Antibody mutations against a Rho guanine nucleotide exchange factor 17-like protein

The target is an amniote Rho guanine nucleotide exchange factor 17-like protein, possibly a single domain of it. Its sequence is: MVAVGGKLWCGCQNRIVILKTSTLLQEHTFLVGQDSHRSVTCLVTSSVGIWVTLQGSAQVRLYHPASYDQLAEVDVTPPVHKMLA

The site spans strands and loops, mixing hydrophobic and polar side chains. The binder is an antibody Fv that starts as: VH: DVQLQESGPSLVKPSQTLSLTCSVTGDSISDDYWSWIRKFPGNRLEYMGFVYLTGITNYNPSLKSRISITRDTSKNQYYLDLNSVTTEDTATYYCANLLTGYWGQGTLVTVSA VL: DIVLTQSPATLSVTPGNSVSLSCRASQSFEDTLHWYQQKSHESPRLLIKYADELMSGIPSRFSGSGSGTDFTLSINSVETEDFGMYFCQQRFGTSLTFGGGTKLEIK

A model of the two together, with the target as the first chain:
Amino acid sequence: MVAVGGKLWCGCQNRIVILKTSTLLQEHTFLVGQDSHRSVTCLVTSSVGIWVTLQGSAQVRLYHPASYDQLAEVDVTPPVHKMLA
Amino acid sequence: DVQLQESGPSLVKPSQTLSLTCSVTGDSISDDYWSWIRKFPGNRLEYMGFVYLTGITNYNPSLKSRISITRDTSKNQYYLDLNSVTTEDTATYYCANLLTGYWGQGTLVTVSA
Amino acid sequence: DIVLTQSPATLSVTPGNSVSLSCRASQSFEDTLHWYQQKSHESPRLLIKYADELMSGIPSRFSGSGSGTDFTLSINSVETEDFGMYFCQQRFGTSLTFGGGTKLEIK
């Protein structure tokens, strides 16, 4: 989990749960991807938002810190792996 | 009091590039993502894309080959470029912040020979 | 892409009556559906976010409900200023689409 802007971002299954740090009350929750079998594995803060990964997924997703909208999705399955196989 | 205002030509010829500017007052554009939406004759709305921090963009796949959205934080403006237009690109173009729900008043662009 | 189908296309109502506007999604997404109003010669105005969260300054006669694929905007006791176009809009992943709209007009 990570703390961002007075909020705590907690991975739970394929969801992010947002808690307000001052009250510890759940403020919001949202899905990451559509596959309920893939759990959130990493949350990383950056200057552009929060990057989120799912177990076994080749995609890294960027989320807005205030609106929780997905802003970008990057594939991490480069052609180099196919060439080495 | 955030205000958005579209500006640019009202008439563009087919095959040319449609270029619009959104001027934002009352807030800095550096903190959010900023969108372009268009409304066709017959009241159909189409999301075109947004630009975010560091130039991160998201584009409607149907426009991906023709669209570019950029920003200039020193002028507090962001821009739409739509290449190779046809008469089917005739629409009212809006700039908007979809986080806050503020939209500009829209500008009609007609594509005609 | 997620297709949003709004029905009816036109809804005629006498002021004072209540109405419901439907938005149906081609794929399930939780509650990342938003409702906009656009009156003649005006820009769209955000009424409801996340299916049921009324925006500040919007009259309490507006309400939203639904999740997954079936969403409803309700107007209790329609007023004359409420006539115009209503659009639903979804935001899931990198997908962002609008419904075709419902025109609310005086009967």

Every structure and binding effect here is inferred by computation, and none has been measured. Numbering runs sequentially along each chain. Antibody residues carry H: or L: for heavy or light chain, and unprefixed residues belong to the target.

At the start, H:Y52, H:L53 and H:I56 gather around V48, H:F50 rests on L71, and H:Y33 and L:R91 meet D69. L:F92 covers L31 and Q34, while L:E30 pairs with R15. Each mutant is compared with the parent, the best design so far.

H:T54L + L:L96H is more likely to bind, by the model, and becomes the parent. In CDR-H2, leucine packs against V48 where threonine only grazed it, a plausible hydrophobic gain. The CDR-L3 histidine just reaches D69, and elsewhere H:Y33 gains a hydrogen bond to S67. Either mutation could be responsible.

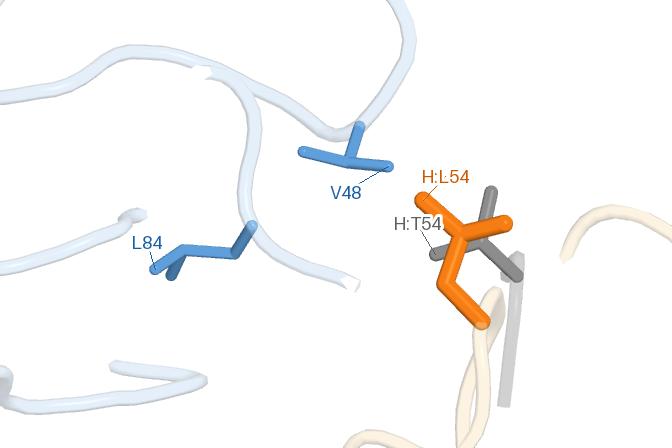
H:T54L beside V48 and L84, with the old side chain gray, the new one orange and target residues blue. These views use one predicted model apiece and draw its polar contacts as dashes; a bond that most other predictions lack is treated as absent in the text.

H:Y33E + H:F50I is predicted to be far less likely to bind. In the parent both rings lie on L71, and the tyrosine hydrogen-bonds to S67 and D69. The mutant cannot be placed reliably, perhaps because it removes aromatic surface and brings a negative charge up to D69.

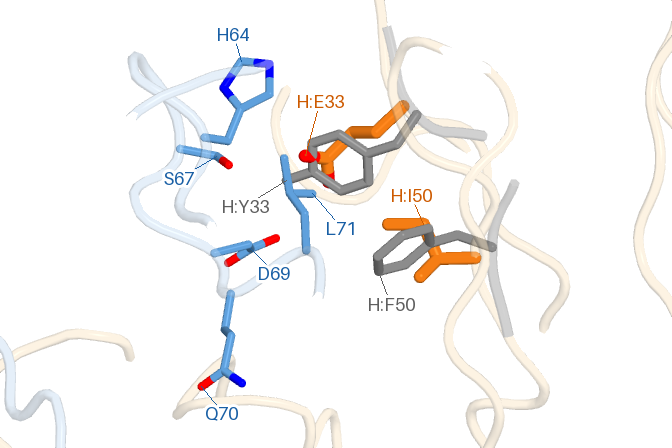
H:Y33E + H:F50I laid onto the parent's pose, with H64, S67, D69 and L71.

With H:F50S + H:L99N, the model finds binding less likely. Serine gives up the phenylalanine's contact with L71, and asparagine keeps S67 but lets go of H64 and A66. New packing nearby on L62 and L71 apparently does not compensate.

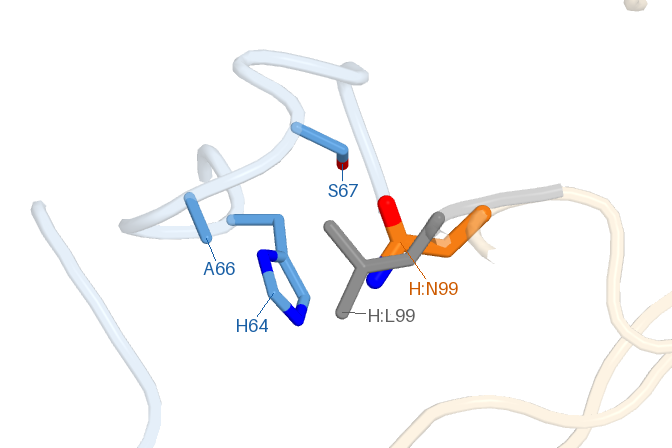
H:L99N with H64, A66 and S67.

L:E30D + L:E53T + L:F92W + L:G93T lowers the predicted chance of binding. Aspartate preserves the R15 salt bridge, and tryptophan keeps L31 and Q34 while adding G33 and a hydrogen bond to the L31 backbone. Although H:Y33 loses its bond to S67, the contacts do not readily explain the decline.

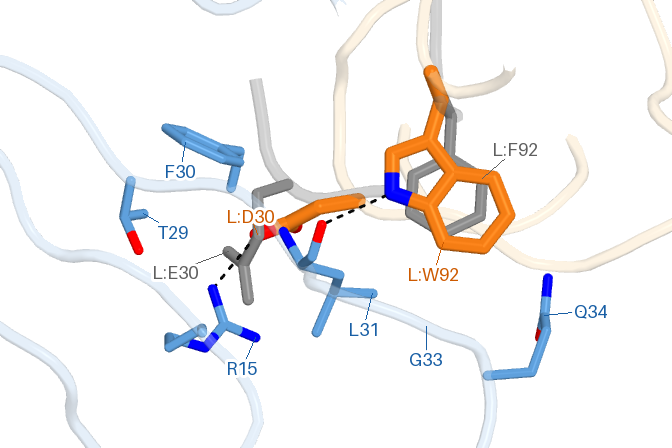
L:F92W and L:E30D with R15, L31, G33 and Q34.

For H:Y52L + L:R91I, binding is computed to be far less likely. The parent's tyrosine lies against V48, H64 and L71 and bonds to the V48 backbone, while its arginine forms a salt bridge with D69. Aliphatic side chains can supply neither polar interaction, which may be why no dependable pose emerges.

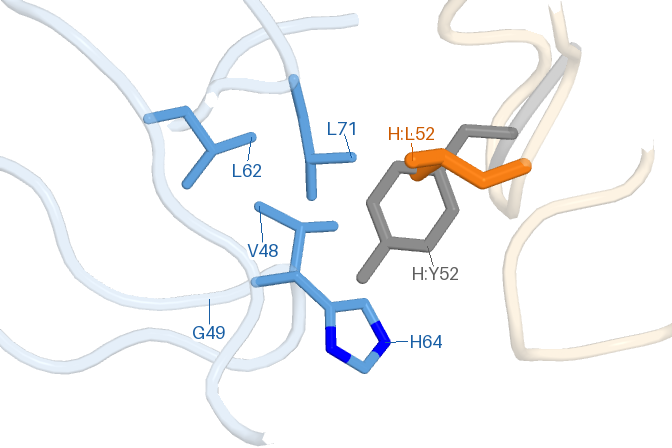
H:Y52L superimposed on the parent's pose, with V48, L62, H64 and L71.

L:F29V + L:G93T is far less likely to bind, by the model. The old residues only brush L31 and Q70, respectively, and losing those touches seems too little to explain it. Hydrogen bonds from L:Q27 to Q34 and H:Y33 to S67 also go, suggesting an indirect effect on loop shape or seating.

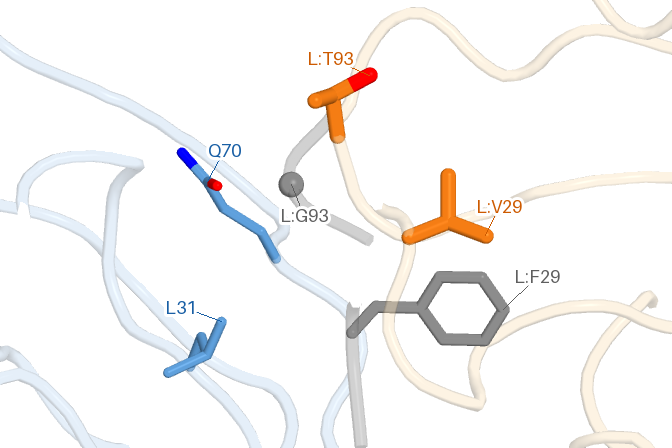
L:G93T and L:F29V with L31 and Q70.

The model rates H:L54P + L:R91I much less likely to bind. Proline surrenders the leucine's packing on V48, and isoleucine reduces the D69 salt bridge to a glancing contact. Both mutants containing L:R91I fall steeply, which points to that charge pair, though neither isolates it.

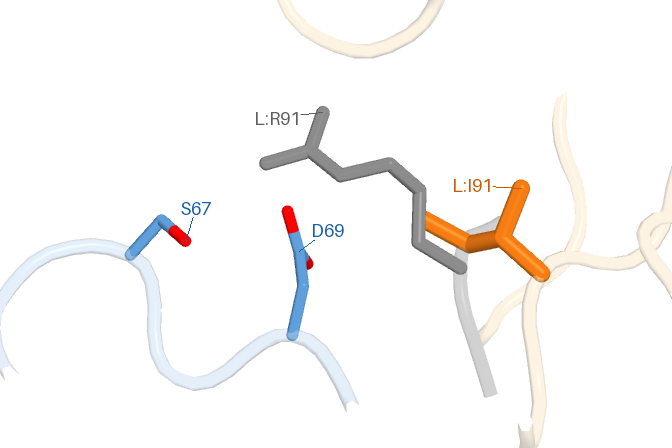
L:R91I beside S67 and D69.

H:Y33L + L:E30D is about as likely to bind as the parent, by the model, and is not kept. Leucine still covers H64, D69 and L71 without the tyrosine's hydrogen bonds. Aspartate trades the R15 salt bridge for F30 packing and a bond to the L31 backbone. Hydrophobic bulk may be the main requirement at H:33, unless the mutations offset each other.

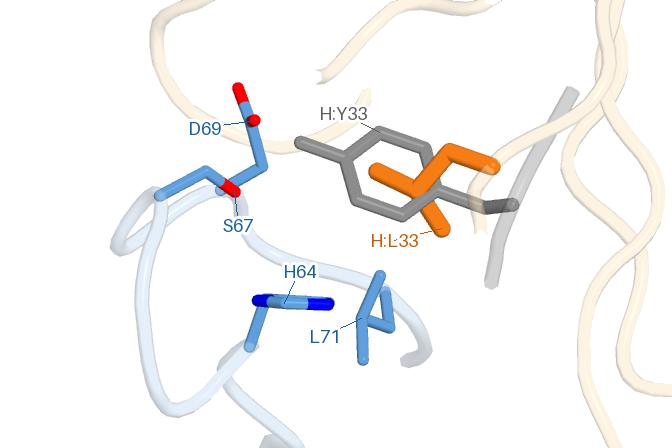
H:Y33L among H64, S67, D69 and L71.

H:L53Y + H:L99N + L:E30L + L:F92N comes out less likely to bind in the prediction. Tyrosine keeps the V48 contact, but H:N99 leaves H64 and A66. L:L30 exchanges the salt bridge for broader packing, while L:N92 loses L31 and scarcely reaches Q34. A small polar residue is probably a poor substitute for that phenyl ring.

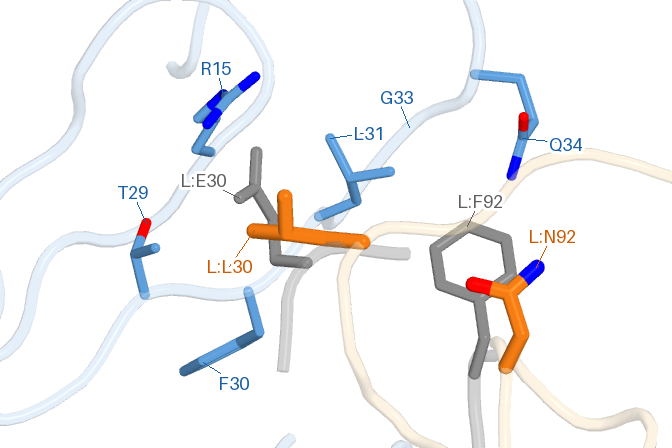
L:E30L and L:F92N with R15, T29, F30, L31 and Q34.

With L:F29I + L:F92Y, predicted binding is less likely. Isoleucine loses a faint touch on L31, and tyrosine only skims L31 and G33 where phenylalanine sat against L31 and Q34. The added hydroxyl may fit poorly. The L:Q27 bond to Q34 also disappears, as in the L:F29V mutant, so L:F29 may help support CDR-L1.

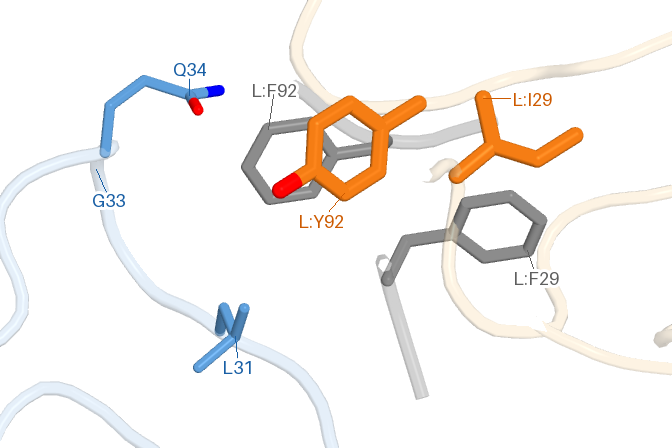
L:F92Y and L:F29I with L31, G33 and Q34.

H:Y52V + L:Q27N makes binding less likely, according to the model. Valine retains just a trace of the L71 contact, giving up H64 and both the packing and backbone bond at V48. Asparagine, a methylene shorter than glutamine, no longer bonds to Q34. Both replacements seem to lack reach.

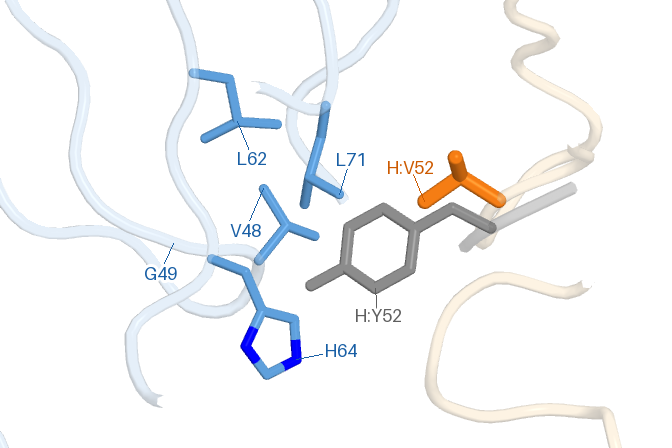
H:Y52V with V48, L62, H64 and L71.

The model judges H:L99M + L:Y50W + L:F92I + L:H96G less likely to bind. Methionine keeps H64 and S67. Tryptophan still lies on H28 and Y68, but lacks the tyrosine's bond to the S67 backbone. Isoleucine leaves L31 and Q34, and glycine drops a light contact with D69. The cost may be spread across these losses.

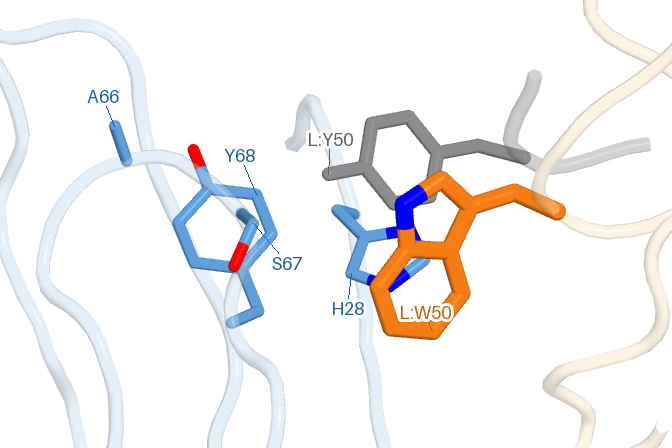
L:Y50W with H28, S67 and Y68.

H:L99A + L:E30D + L:T32K + L:G93T is predicted to be more likely to bind, and all four mutations pass into the parent. Where L:T32 hardly reached F30, lysine lies along F30, Y68 and D69 and hydrogen-bonds to the Y68 backbone. A long chain with a positive tip plausibly suits this aromatic and acidic patch. Aspartate moves from R15 to F30 and the L31 backbone, alanine sheds most of the leucine's packing, and L:93 stays marginal to Q70. The lysine is an attractive explanation, but it does not arrive alone. Evidently L:G93T and a smaller H:99 can both be accommodated.

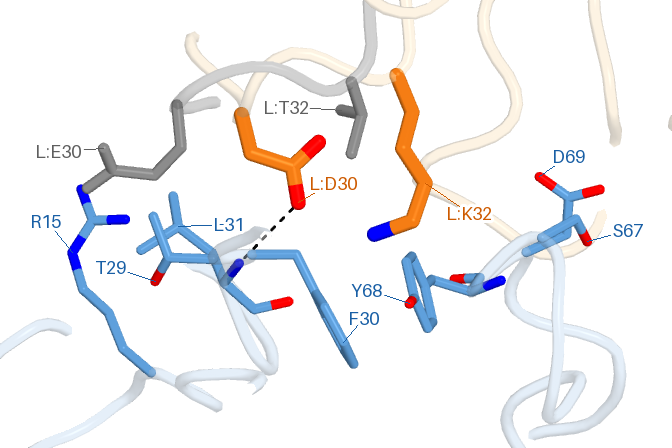
L:E30D and L:T32K with R15, F30, L31, Y68 and D69.

With H:L53G + H:G101E, the model finds binding more likely, and this mutant becomes the parent. Glycine loosens the leucine's contact with V48, and H:101 has no lasting target contact before or after, so the local contacts offer no explanation. Elsewhere H:A99 settles on H64 and L:R91 gains a backbone-to-backbone hydrogen bond with Q70, perhaps reflecting a shift in seating.

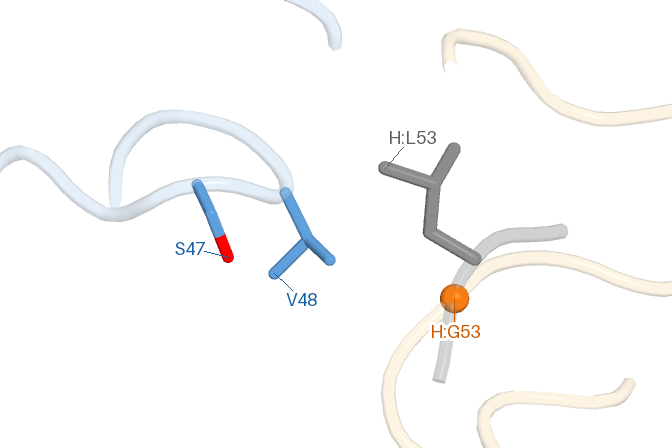
H:L53G beside S47 and V48.

H:I56V + L:S28R leaves the predicted likelihood of binding essentially unchanged, and the parent stays. Neither residue at H:56 holds the target in this pose. L:28 bonds to Q34 through its backbone, which arginine offers just as serine does. The L:K32 bond to Y68 is lost without evident cost.

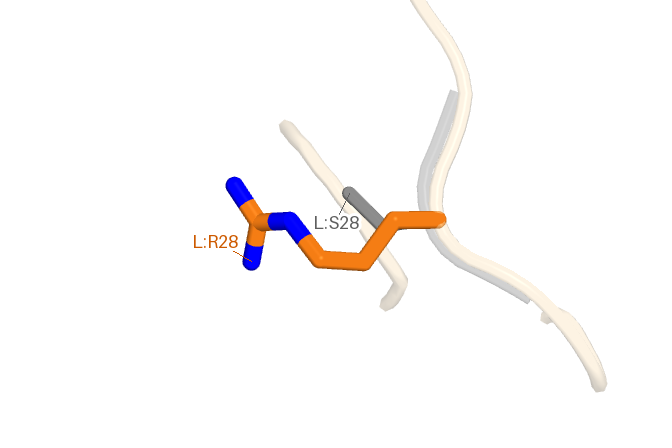
L:S28R, with no target residue near enough to draw.

H:D32A + L:Y50I + L:T93V + L:T94S is less likely to bind, by the model. Alanine removes a hydrogen bond to H64, and isoleucine loses the tyrosine's S67 backbone bond and most of its contact with H28. The CDR-L3 mutations look milder: valine still grazes Q70, and serine holds Q70 and L71. Bonds from L:D31 to H28 and L:K32 to Y68 also vanish, so lost polar contacts are a reasonable suspect.

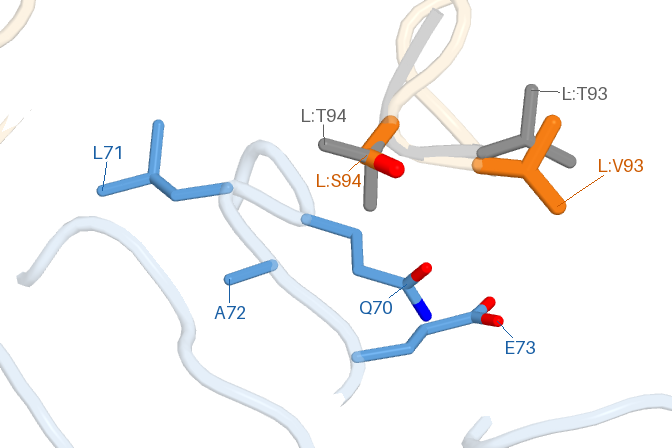
L:T94S and L:T93V with Q70, L71, A72 and E73.

For L:K32M + L:E53S, the computed chance of binding falls. Methionine keeps the lysine's packing on F30 and Y68, but loses D69 and the Y68 backbone bond, while L:D30 returns to R15. L:53 makes no stable contact either way. Since the Y68 bond was lost harmlessly before, the missing positive charge near D69 seems the likelier cause.

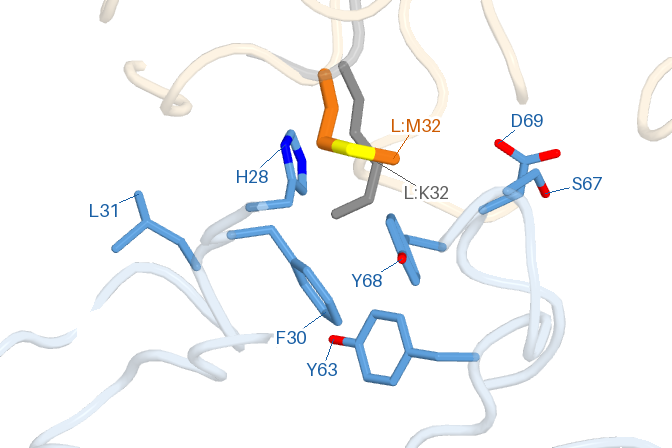
L:K32M with F30, Y68 and D69.

The best design is therefore H:L53G + H:T54L + H:L99A + H:G101E + L:E30D + L:T32K + L:G93T + L:L96H. By the model it is far more likely to bind than the start, and its interface is confidently predicted. Its sequence is: VH: DVQLQESGPSLVKPSQTLSLTCSVTGDSISDDYWSWIRKFPGNRLEYMGFVYGLGITNYNPSLKSRISITRDTSKNQYYLDLNSVTTEDTATYYCANLATEYWGQGTLVTVSA VL: DIVLTQSPATLSVTPGNSVSLSCRASQSFDDKLHWYQQKSHESPRLLIKYADELMSGIPSRFSGSGSGTDFTLSINSVETEDFGMYFCQQRFTTSHTFGGGTKLEIK

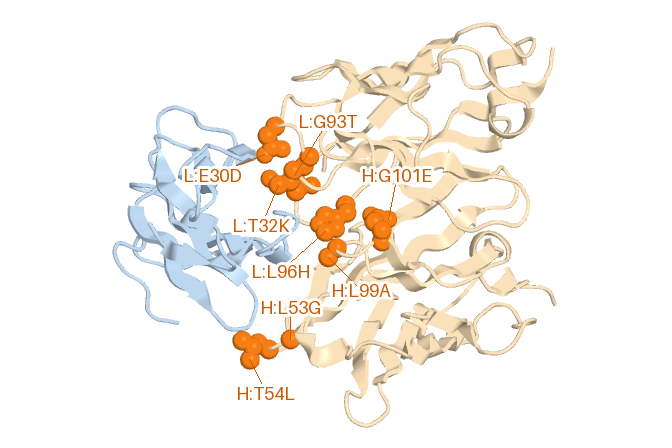
The whole final complex, with the target pale blue, the binder pale orange and side chains that differ from the start as orange spheres.

Because the mutations always come in groups, preferences at single positions are inferences. The predictions favor positive charge around D69, with L:R91 forming the salt bridge and L:K32 reaching across F30 and Y68. They also favor aromatic cover for the hydrophobic surface: H:Y33 and H:F50 on L71, H:Y52 on V48 and L62, and L:F92 on L31, G33 and Q34. Leucine appears tolerable at H:33, whereas every mutant replacing H:F50, H:Y52 or L:F92 fares worse.

Around that core, the model favors hydrogen bonds to the target backbone, from L:Y50 to S67, L:D30 to L31 and L:H96 to Q70, along with polar partners such as H:D32 for H64 and L:Q27 for Q34. Small residues suffice at H:53 and H:99. The predictions argue against an acid at H:33, uncharged replacements for L:R91 or L:K32, and trading the aromatic rings for smaller side chains, including L:F29, which hardly meets the target at all.